The target is a bacterial heavy metal-responsive transcriptional regulator, or possibly one domain of it.

Target sequence: MMRIGELAEHVGVNTRTIRYYESIGLLPDVDRSSAGCRIYSKDDVERVAFIRRAQRLDLTLDEIREVLALRERGERPCGYVLDVAHVRLGELDRRIAEMQHAREELRALLQRAGELPDDGCYGQLIQHQ

Starting binder sequence: NLYSLSEEELDKLLFRAVAEGDVEGMRAAIEALGAHYADQETFIAELREAARVMPRREEFLAVVDEYERKHQ

Computed backbone of the complex, before any changes:
């Protein structure tokens, strides 16, 4: 059993993030010591660690809640998580393509600008130094 | 009277303001929270970390950016 500062250090987040997770219901049923201090279990460590991994995968709050609900019911969420990961991967692939397209548009603009006669046009388009 | 509230109570007010889209409430809570920290860089980084799960993070992050400019 540990206090919020110990949990934060263990998982690598600040205490404000943990309090936020509580405020939105991702950490249910926080026990308290006889002195009224919040106390956390090893299950809470695992739950926060999962939430952080889910954030790295850019899962939505609703998706995170669903996985936690499956886990709370004793179900193995592997199939659900894999389905979400496939959807998220497709979204990421689309974003990457959009960024690559924007990069190529900028590269083409710079190529055309380099082919123009040298004049003040470059100074107006390019950040001054 | 916000400055007399604990950090935990101020966090509750901040999170409510975020949920409601209350930009003035966010600003007031962040100003009061900042008074609890000597290290402003750490405080601001903590706010940005918490924002990553927030549904209205754009408004919240704008307030954090405003606070940062004010307290460089």
């Amino acid at each position: 059993m540990m206090r919020i500062g110990e949990l934060a250090e263990h998982v690598g987040v600040n205490t404000r993030t943990i309090r936020y997770y509580e405020s939105i219901g991702l950490l249910p049923d926080v026990d308290r010591s006889s002195a009224g201090c919040r106390i956390y279990s090893k299950d809470d460590v695992e739950r926060v660690a999962f939430i952080r991994r889910a954030q790295r995968l850019d899962l939505t709050l609703d998706e995170i809640r669903e996985v936690l609900a499956l886990r709370e019911r004793g179900e193995r969420p592997c199939g659900y998580v894999l389905d979400v990961a496939h959807v998220r991967l497709g979204e990421l692939d689309r974003r990457i393509a959009e960024m690559q397209h924007a990069r190529e548009e900028l590269r083409a603009l710079l190529q055309r600008a380099g082919e123009l006669p040298d004049d003040g046009c470059y100074g107006q388009l390019i950040q001054h130094q | 009277n916000l400055y007399s509230l604990s950090e935990e109570e101020l966090d509750k007010l901040l999170f409510r303001a975020v949920a409601e889209g209350d930009v003035e409430g966010m600003r007031a809570a962040i100003e009061a929270l900042g008074a609890h920290y000597a290290d402003q860089e750490t405080f601001i980084a903590e706010l940005r970390e918490a924002a990553r799960v927030m549904p209205r993070r754009e408004e919240f992050l704008a307030v954090v950016d405003e606070y940062e400019r004010k307290h460089q």

All structures and binding outcomes described here were predicted computationally, and none was measured.

## Round 1: F15K/E46M

In the starting binder, Phe15 of helix 1 lay against the target's Arg16, Arg19, Tyr20 and Ser23. Glu46 of helix 3 formed a salt bridge with Arg16 and met the target's Asn14 through packing and a backbone hydrogen bond. Replacing both was predicted to weaken binding greatly, and no reliable pose emerged. Adding a positive charge and removing a negative one probably suited this arginine-rich surface poorly.

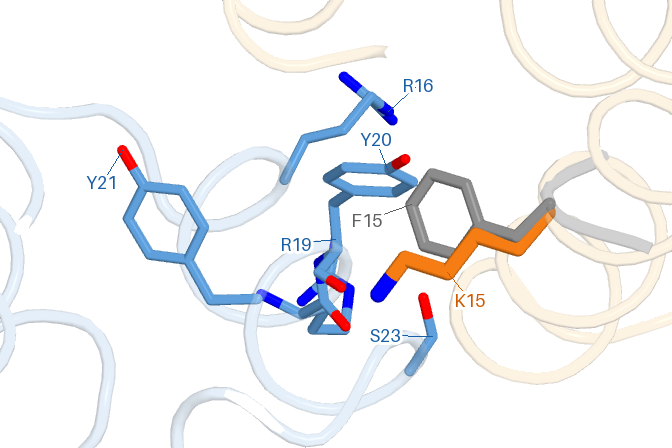
F15K overlaid on the earlier pose near target Arg16, Arg19 and Tyr20, with the old side chain gray, the new one orange and target residues blue. In every panel, a dashed line is a polar contact in that particular model; the text goes by what most predictions agree on, which may be fewer bonds.

## Round 2: Y37L

The binder's Tyr37, in a loop, hydrogen-bonded to the target's Arg16. With leucine there, the design ranked worse than the start and its placement became uncertain. Leucine offers neither a hydroxyl nor an aromatic ring, and either loss might have mattered.

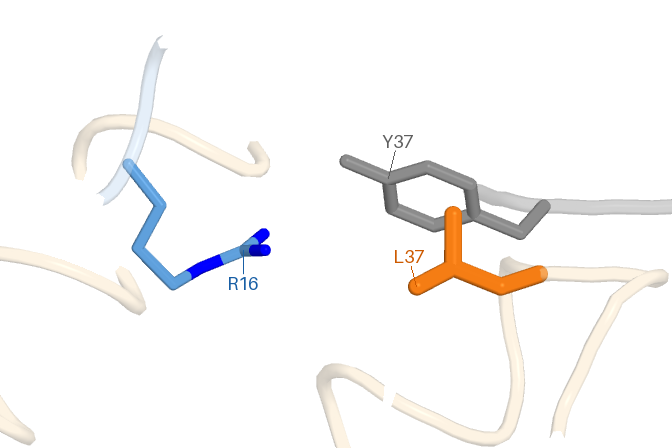
Y37L beside target Arg16.

## Round 3: L33F/M54Q

Leu33 in the binder's helix 2 only grazed the target's Arg16, while Met54, in the loop after helix 3, rested on the target's Tyr20. The predicted effect was strongly negative, leaving no dependable model of the complex. Polar glutamine may have been a poor partner for the tyrosine ring, or phenylalanine may have crowded the binder's fold.

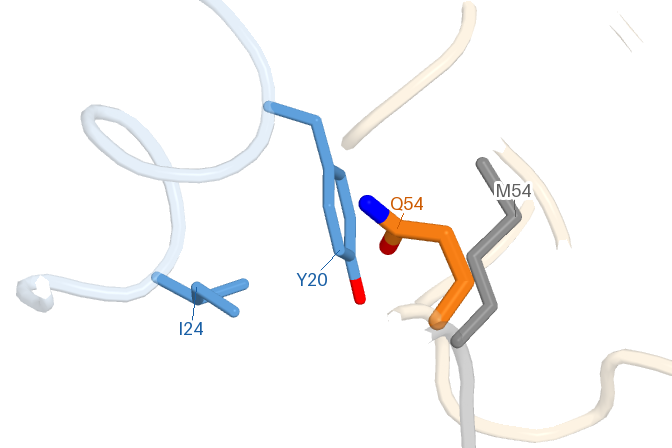
M54Q superimposed on the earlier pose, with target Tyr20 and Ile24.

## Round 4: F43E/M54F

This round again replaced the binder's Met54, which lay on target Tyr20, along with Phe43 of helix 3, a marginal neighbor of target Arg16. The variant ranked far worse and could not be placed with confidence. Glutamate may have disrupted hydrophobic packing within the binder, although a rigid ring at position 54 could also have fitted badly.

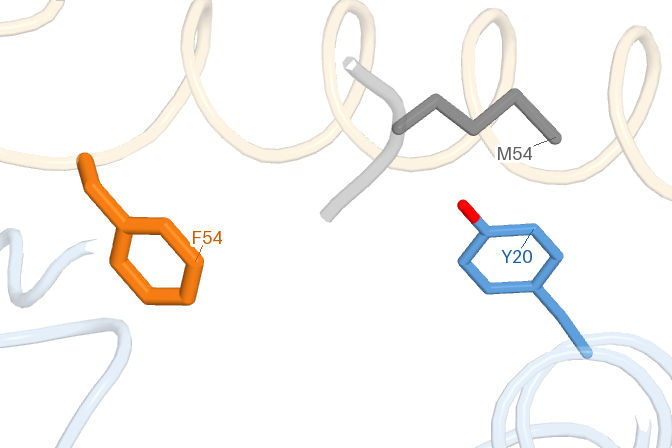
M54F overlaid on the earlier pose beside target Tyr20.

## Round 5: F43S/E46R

The binder's Phe43 made little contact with target Arg16, whereas Glu46 engaged both that arginine and Asn14. Binding was predicted to weaken sharply, again without a trustworthy pose. Arginine at 46 would turn an attraction into a repulsion, but the loss of the Phe43 ring could have contributed too. The starting design remained the running best.

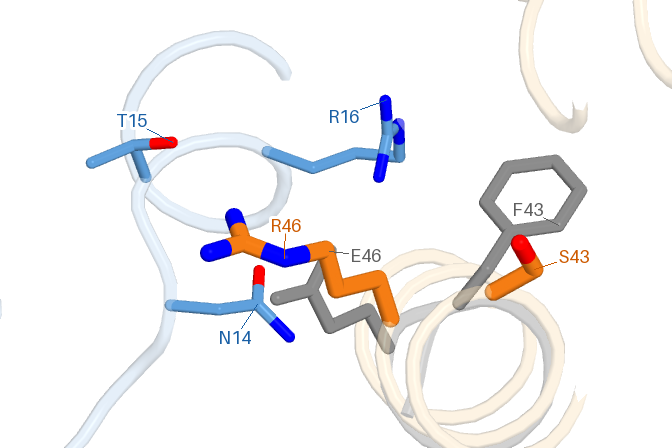
E46R and F43S laid onto the earlier pose, with target Asn14, Thr15 and Arg16.

## Round 6: A50F

Ala50, on the binder's helix 3, scarcely reached the target's Arg16, Thr17 and Tyr20. Phenylalanine here was predicted to strengthen binding, and the variant became the running best. The new ring packed against Arg16 and Tyr20, probably filling space that alanine had left empty, and aromatic faces pair well with both residue types. The binder's Val53 also gained a backbone hydrogen bond to target Gln55, although Met54 drew away from Tyr20.

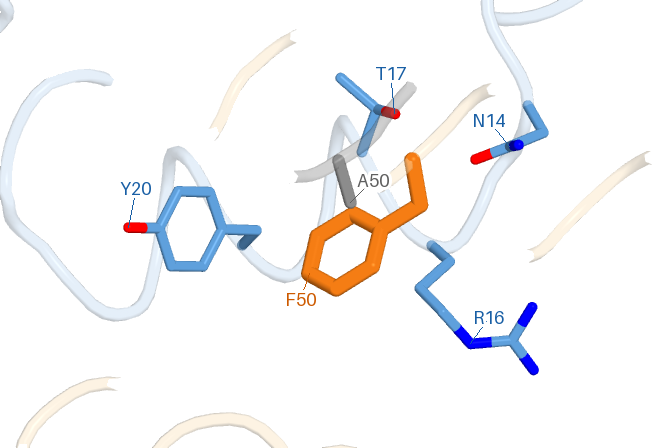
A50F among target Asn14, Arg16, Thr17 and Tyr20.

## Round 7: V23I

Val23, in the binder's helix 2, had no persistent contact with the target. The isoleucine variant ranked about level with the running best and was not kept. Isoleucine stayed clear of the target too, so the extra carbon presumably had little bearing on the interface.

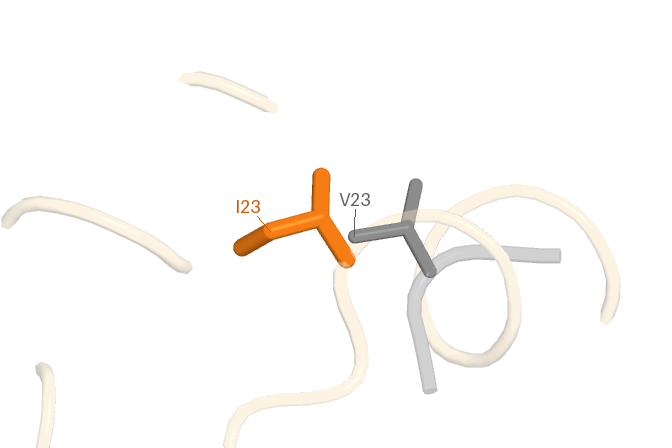
V23I, with no target residue near enough to be drawn.

## Round 8: T42V/V53A

Both edits fell in the binder's helix 3. Thr42 made no lasting target contact, while Val53 packed on the target's Thr17, Tyr20 and Gln55 and formed the backbone hydrogen bond to Gln55. The predicted effect was positive, and both edits were carried forward.

Val42 remained off the interface. Ala53 kept the hydrogen bond and settled against target Tyr21, while the binder's Pro55 reached target Leu61. The smaller side chain may have let the end of the helix sit closer, though this round did not separate the two edits.

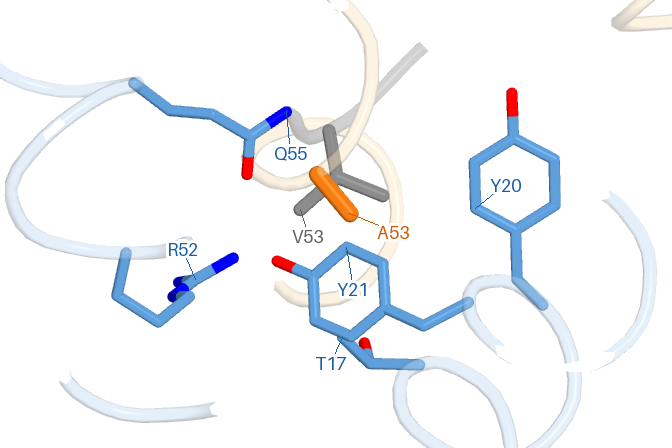
V53A with target Thr17, Tyr20, Tyr21 and Gln55.

## Round 9: F50R/A53R

In the running best, Phe50 lay against target Arg16, Thr17 and Tyr20, and Ala53 met Tyr21 and Gln55. The double arginine variant ranked far worse, and its position on the target was unresolved. Long, positive side chains so near the target's Arg16 and Arg52 plausibly brought both crowding and repulsion.

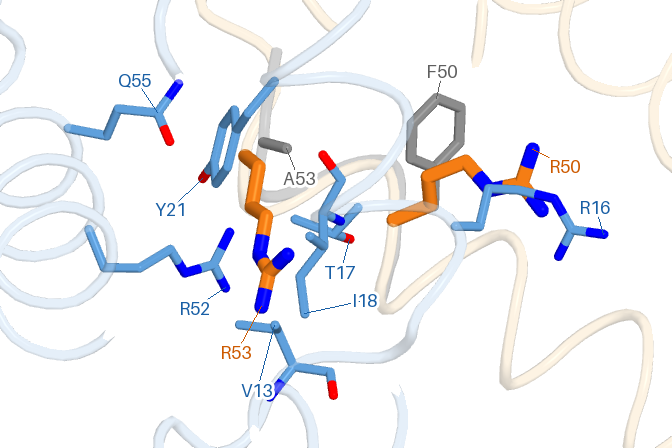
A53R and F50R superimposed on the earlier pose, with target Arg16, Thr17, Tyr21, Arg52 and Gln55.

## Round 10: Y37E/F50N

The binder's Tyr37 hydrogen-bonded to target Arg16, and Phe50 covered Arg16, Thr17 and Tyr20. Together, these edits were predicted to weaken binding. Glu37 formed a salt bridge with Arg16, but Asn50 packed only on Tyr20, and the binder's Ala53 lost its contacts with target Tyr21 and Gln55. The added charge pair apparently could not make up for the loss of two aromatic rings.

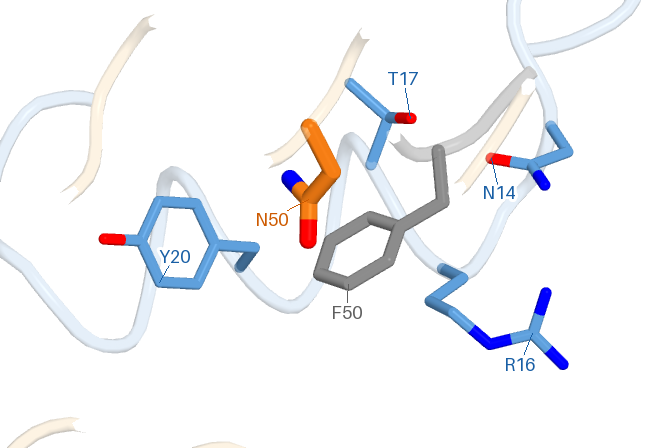
F50N near target Asn14, Arg16, Thr17 and Tyr20.

## Round 11: E46D

Glu46 of the binder held a salt bridge to target Arg16 and a backbone hydrogen bond to target Asn14. Shortened to aspartate, it gave a design that ranked better and became the running best. Asp46 preserved both interactions and added packing and a further hydrogen bond with Asn14, which the binder's Glu49 now touched as well. The shorter acid seemed better placed to serve Asn14 and Arg16 at once.

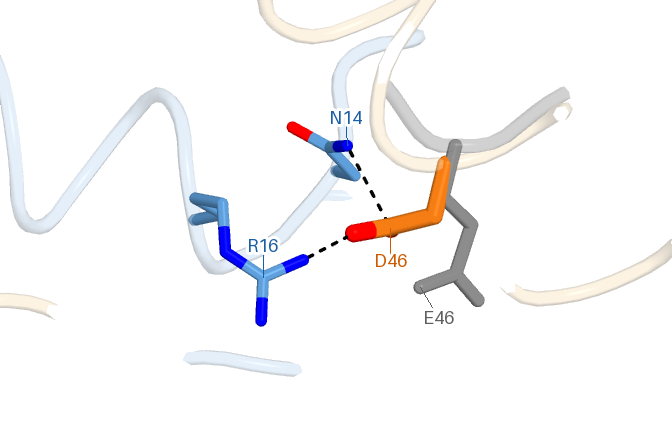
E46D with target Asn14 and Arg16.

## Round 12: F15Y/A53V

The binder's Phe15 rested on target Arg16, Arg19 and Tyr20, while Ala53 sat against Tyr20 and Tyr21 with its backbone bond to Gln55. The pair had a negative predicted effect. Tyr15 retained the packing and hydrogen-bonded to the Arg16 backbone, and Val53 touched Thr17 in place of Tyr20. However, the binder's Asp46 stopped packing on target Asn14, and Glu49 lost its salt bridge to target Arg52. Either enlargement could have nudged helix 3 out of position.

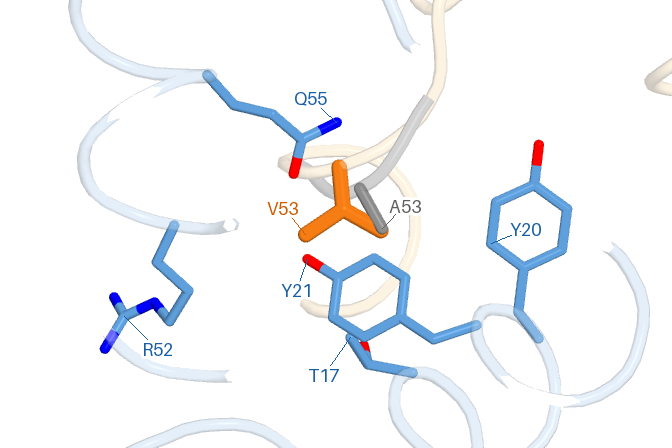
A53V with target Thr17, Tyr20, Tyr21, Arg52 and Gln55.

## Round 13: E49D

Glu49, on the binder's helix 3, packed against target Asn14 and formed a salt bridge with target Arg52. Aspartate was predicted to weaken binding. It merely brushed the target's Val13 and Asn14, and the salt bridge disappeared. The shortening that helped at position 46 probably left this carboxylate unable to reach its partner.

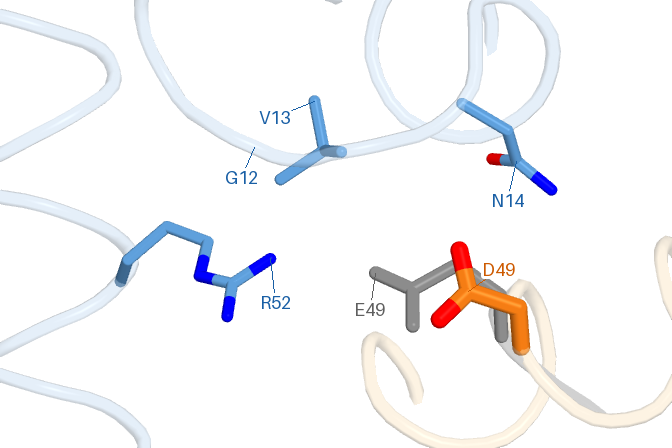
E49D near target Val13, Asn14 and Arg52.

## Round 14: A53F

The binder's Ala53 lay against target Tyr20 and Tyr21 and made a backbone hydrogen bond with Gln55. With phenylalanine in its place, the design ranked far worse. The hydrogen bond survived, but the ring packed on the target's Val13, Thr17, Arg52 and Gln55 instead of the tyrosines, and the binder's Glu49 lost its bridge to that arginine. Although it touched more residues, the ring was probably too bulky for the site.

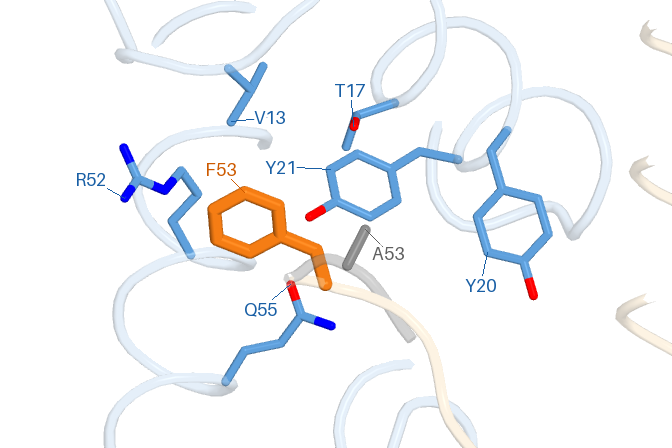
A53F among target Val13, Thr17, Tyr20, Tyr21, Arg52 and Gln55.

## Round 15: Y37W/M54I

Of these two loop residues in the binder, Tyr37 hydrogen-bonded to target Arg16, and Met54 by now only skimmed target Tyr20 and Gln55. The combination was predicted to strengthen binding and became the running best.

Ile54 packed on Tyr20, whereas Trp37 had only glancing contact with Arg16, so the tyrosine's hydrogen bond was dispensable in this setting. On helix 1, Glu8 gained a salt bridge to target Arg38, and Asp11 and Phe15 gained packing on target Arg16 and Ser23, respectively. A compact hydrophobe may have suited Tyr20, but neither edit could be credited alone.

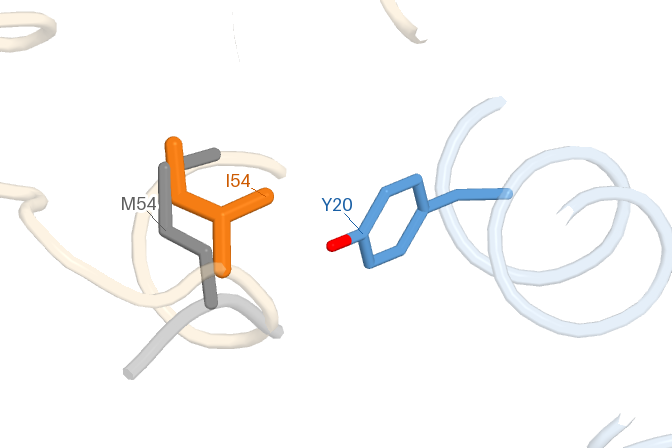
M54I beside target Tyr20.

## Round 16: A53I

Ala53 in the running best touched target Tyr21 and kept its backbone bond to Gln55. For isoleucine, the predicted effect was negative. It retained that bond but traded Tyr21 for packing on Thr17, Tyr20 and Gln55, while the binder's Glu49 lost hold of target Asn14 and Arg52. As with phenylalanine, extra bulk here appeared to disturb the neighboring salt bridge.

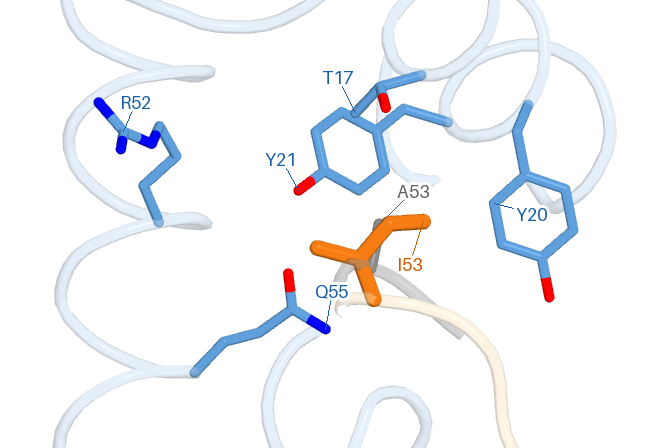
A53I with target Thr17, Tyr20, Tyr21, Arg52 and Gln55.

## Round 17: L47A

Leu47, in the binder's helix 3, lay at the fringe of target Arg16. Trimming it to alanine left predicted binding essentially unchanged, and the edit was not retained. Ala47 made no consistent target contact, suggesting that the leucine had contributed little to the interface.

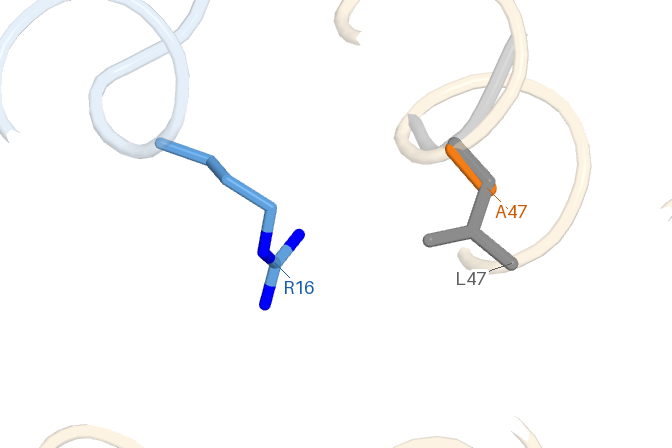
L47A near target Arg16.

## Round 18: F15I/R52K

The binder's Phe15 spanned target Arg16, Arg19, Tyr20 and Ser23, and its Arg52 sat close to the like charge of the target's own Arg52. This variant ranked worse than the running best. Lys52 only grazed the target, but Ile15 no longer reached Ser23, and the binder's Glu7 and Glu8 lost their salt bridges to target Arg16 and Arg38. Removing the ring may have loosened helix 1, outweighing any relief of repulsion, although the edits were not tested separately.

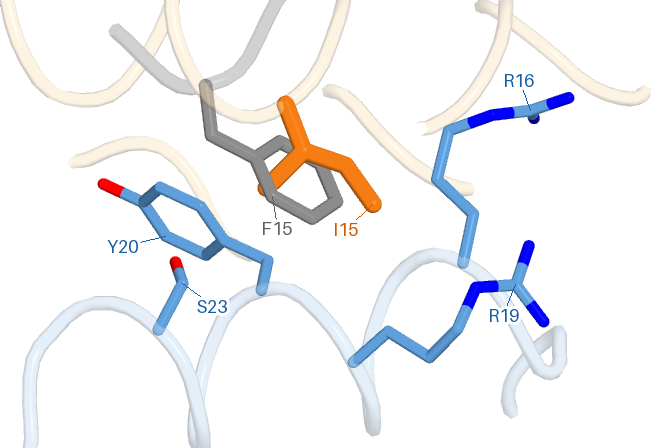
F15I with target Arg16, Arg19, Tyr20 and Ser23.

## What the target favors

The overall best design came from round 15 and carried Y37W/T42V/E46D/A50F/V53A/M54I. It ranked far better than the start, and its interface was predicted with confidence.

Final binder sequence: NLYSLSEEELDKLLFRAVAEGDVEGMRAAIEALGAHWADQEVFIADLREFARAIPRREEFLAVVDEYERKHQ

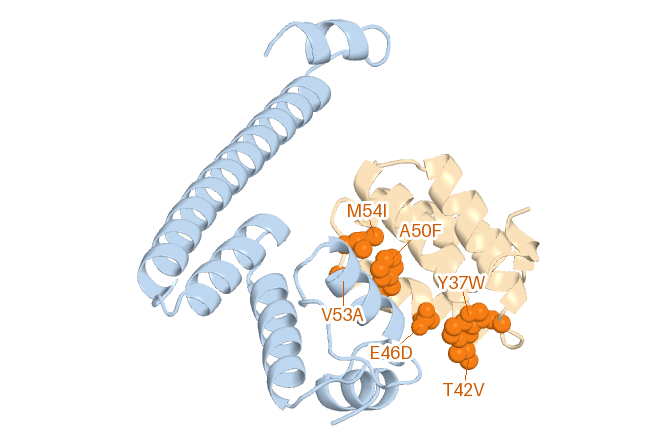
The final complex, with the target pale blue, the binder pale orange and side chains that differ from the start as orange spheres.

The predictions favored a binder that surrounded the target's arginines with acids and covered Arg16 and Tyr20 with aromatic rings. On the binder's helix 1, Glu7, Glu8 and Asp11, none of them varied, paired with target Arg16, Arg19 and Arg38, alongside the ring of Phe15. Helix 3 supplied the other ring, Phe50, and acids of specific lengths: aspartate at 46 for target Asn14 and Arg16, and glutamate at 49 to reach target Arg52.

Binder position 53 did best with alanine, small enough to sit against target Tyr21 while keeping the backbone bond to Gln55. Beyond it, Ile54 and Pro55 offered hydrophobic contact to target Tyr20 and Leu61. An aromatic residue seemed preferable at binder position 37, while modest edits at 23 and 47 made little difference.

The predictions argued against bulk at 53 and a shorter acid at 49. With less certainty, because these edits came in pairs, they also disfavored positive charge at 15, 46, 50 or 53 and the removal of the rings at 15, 43 or 50.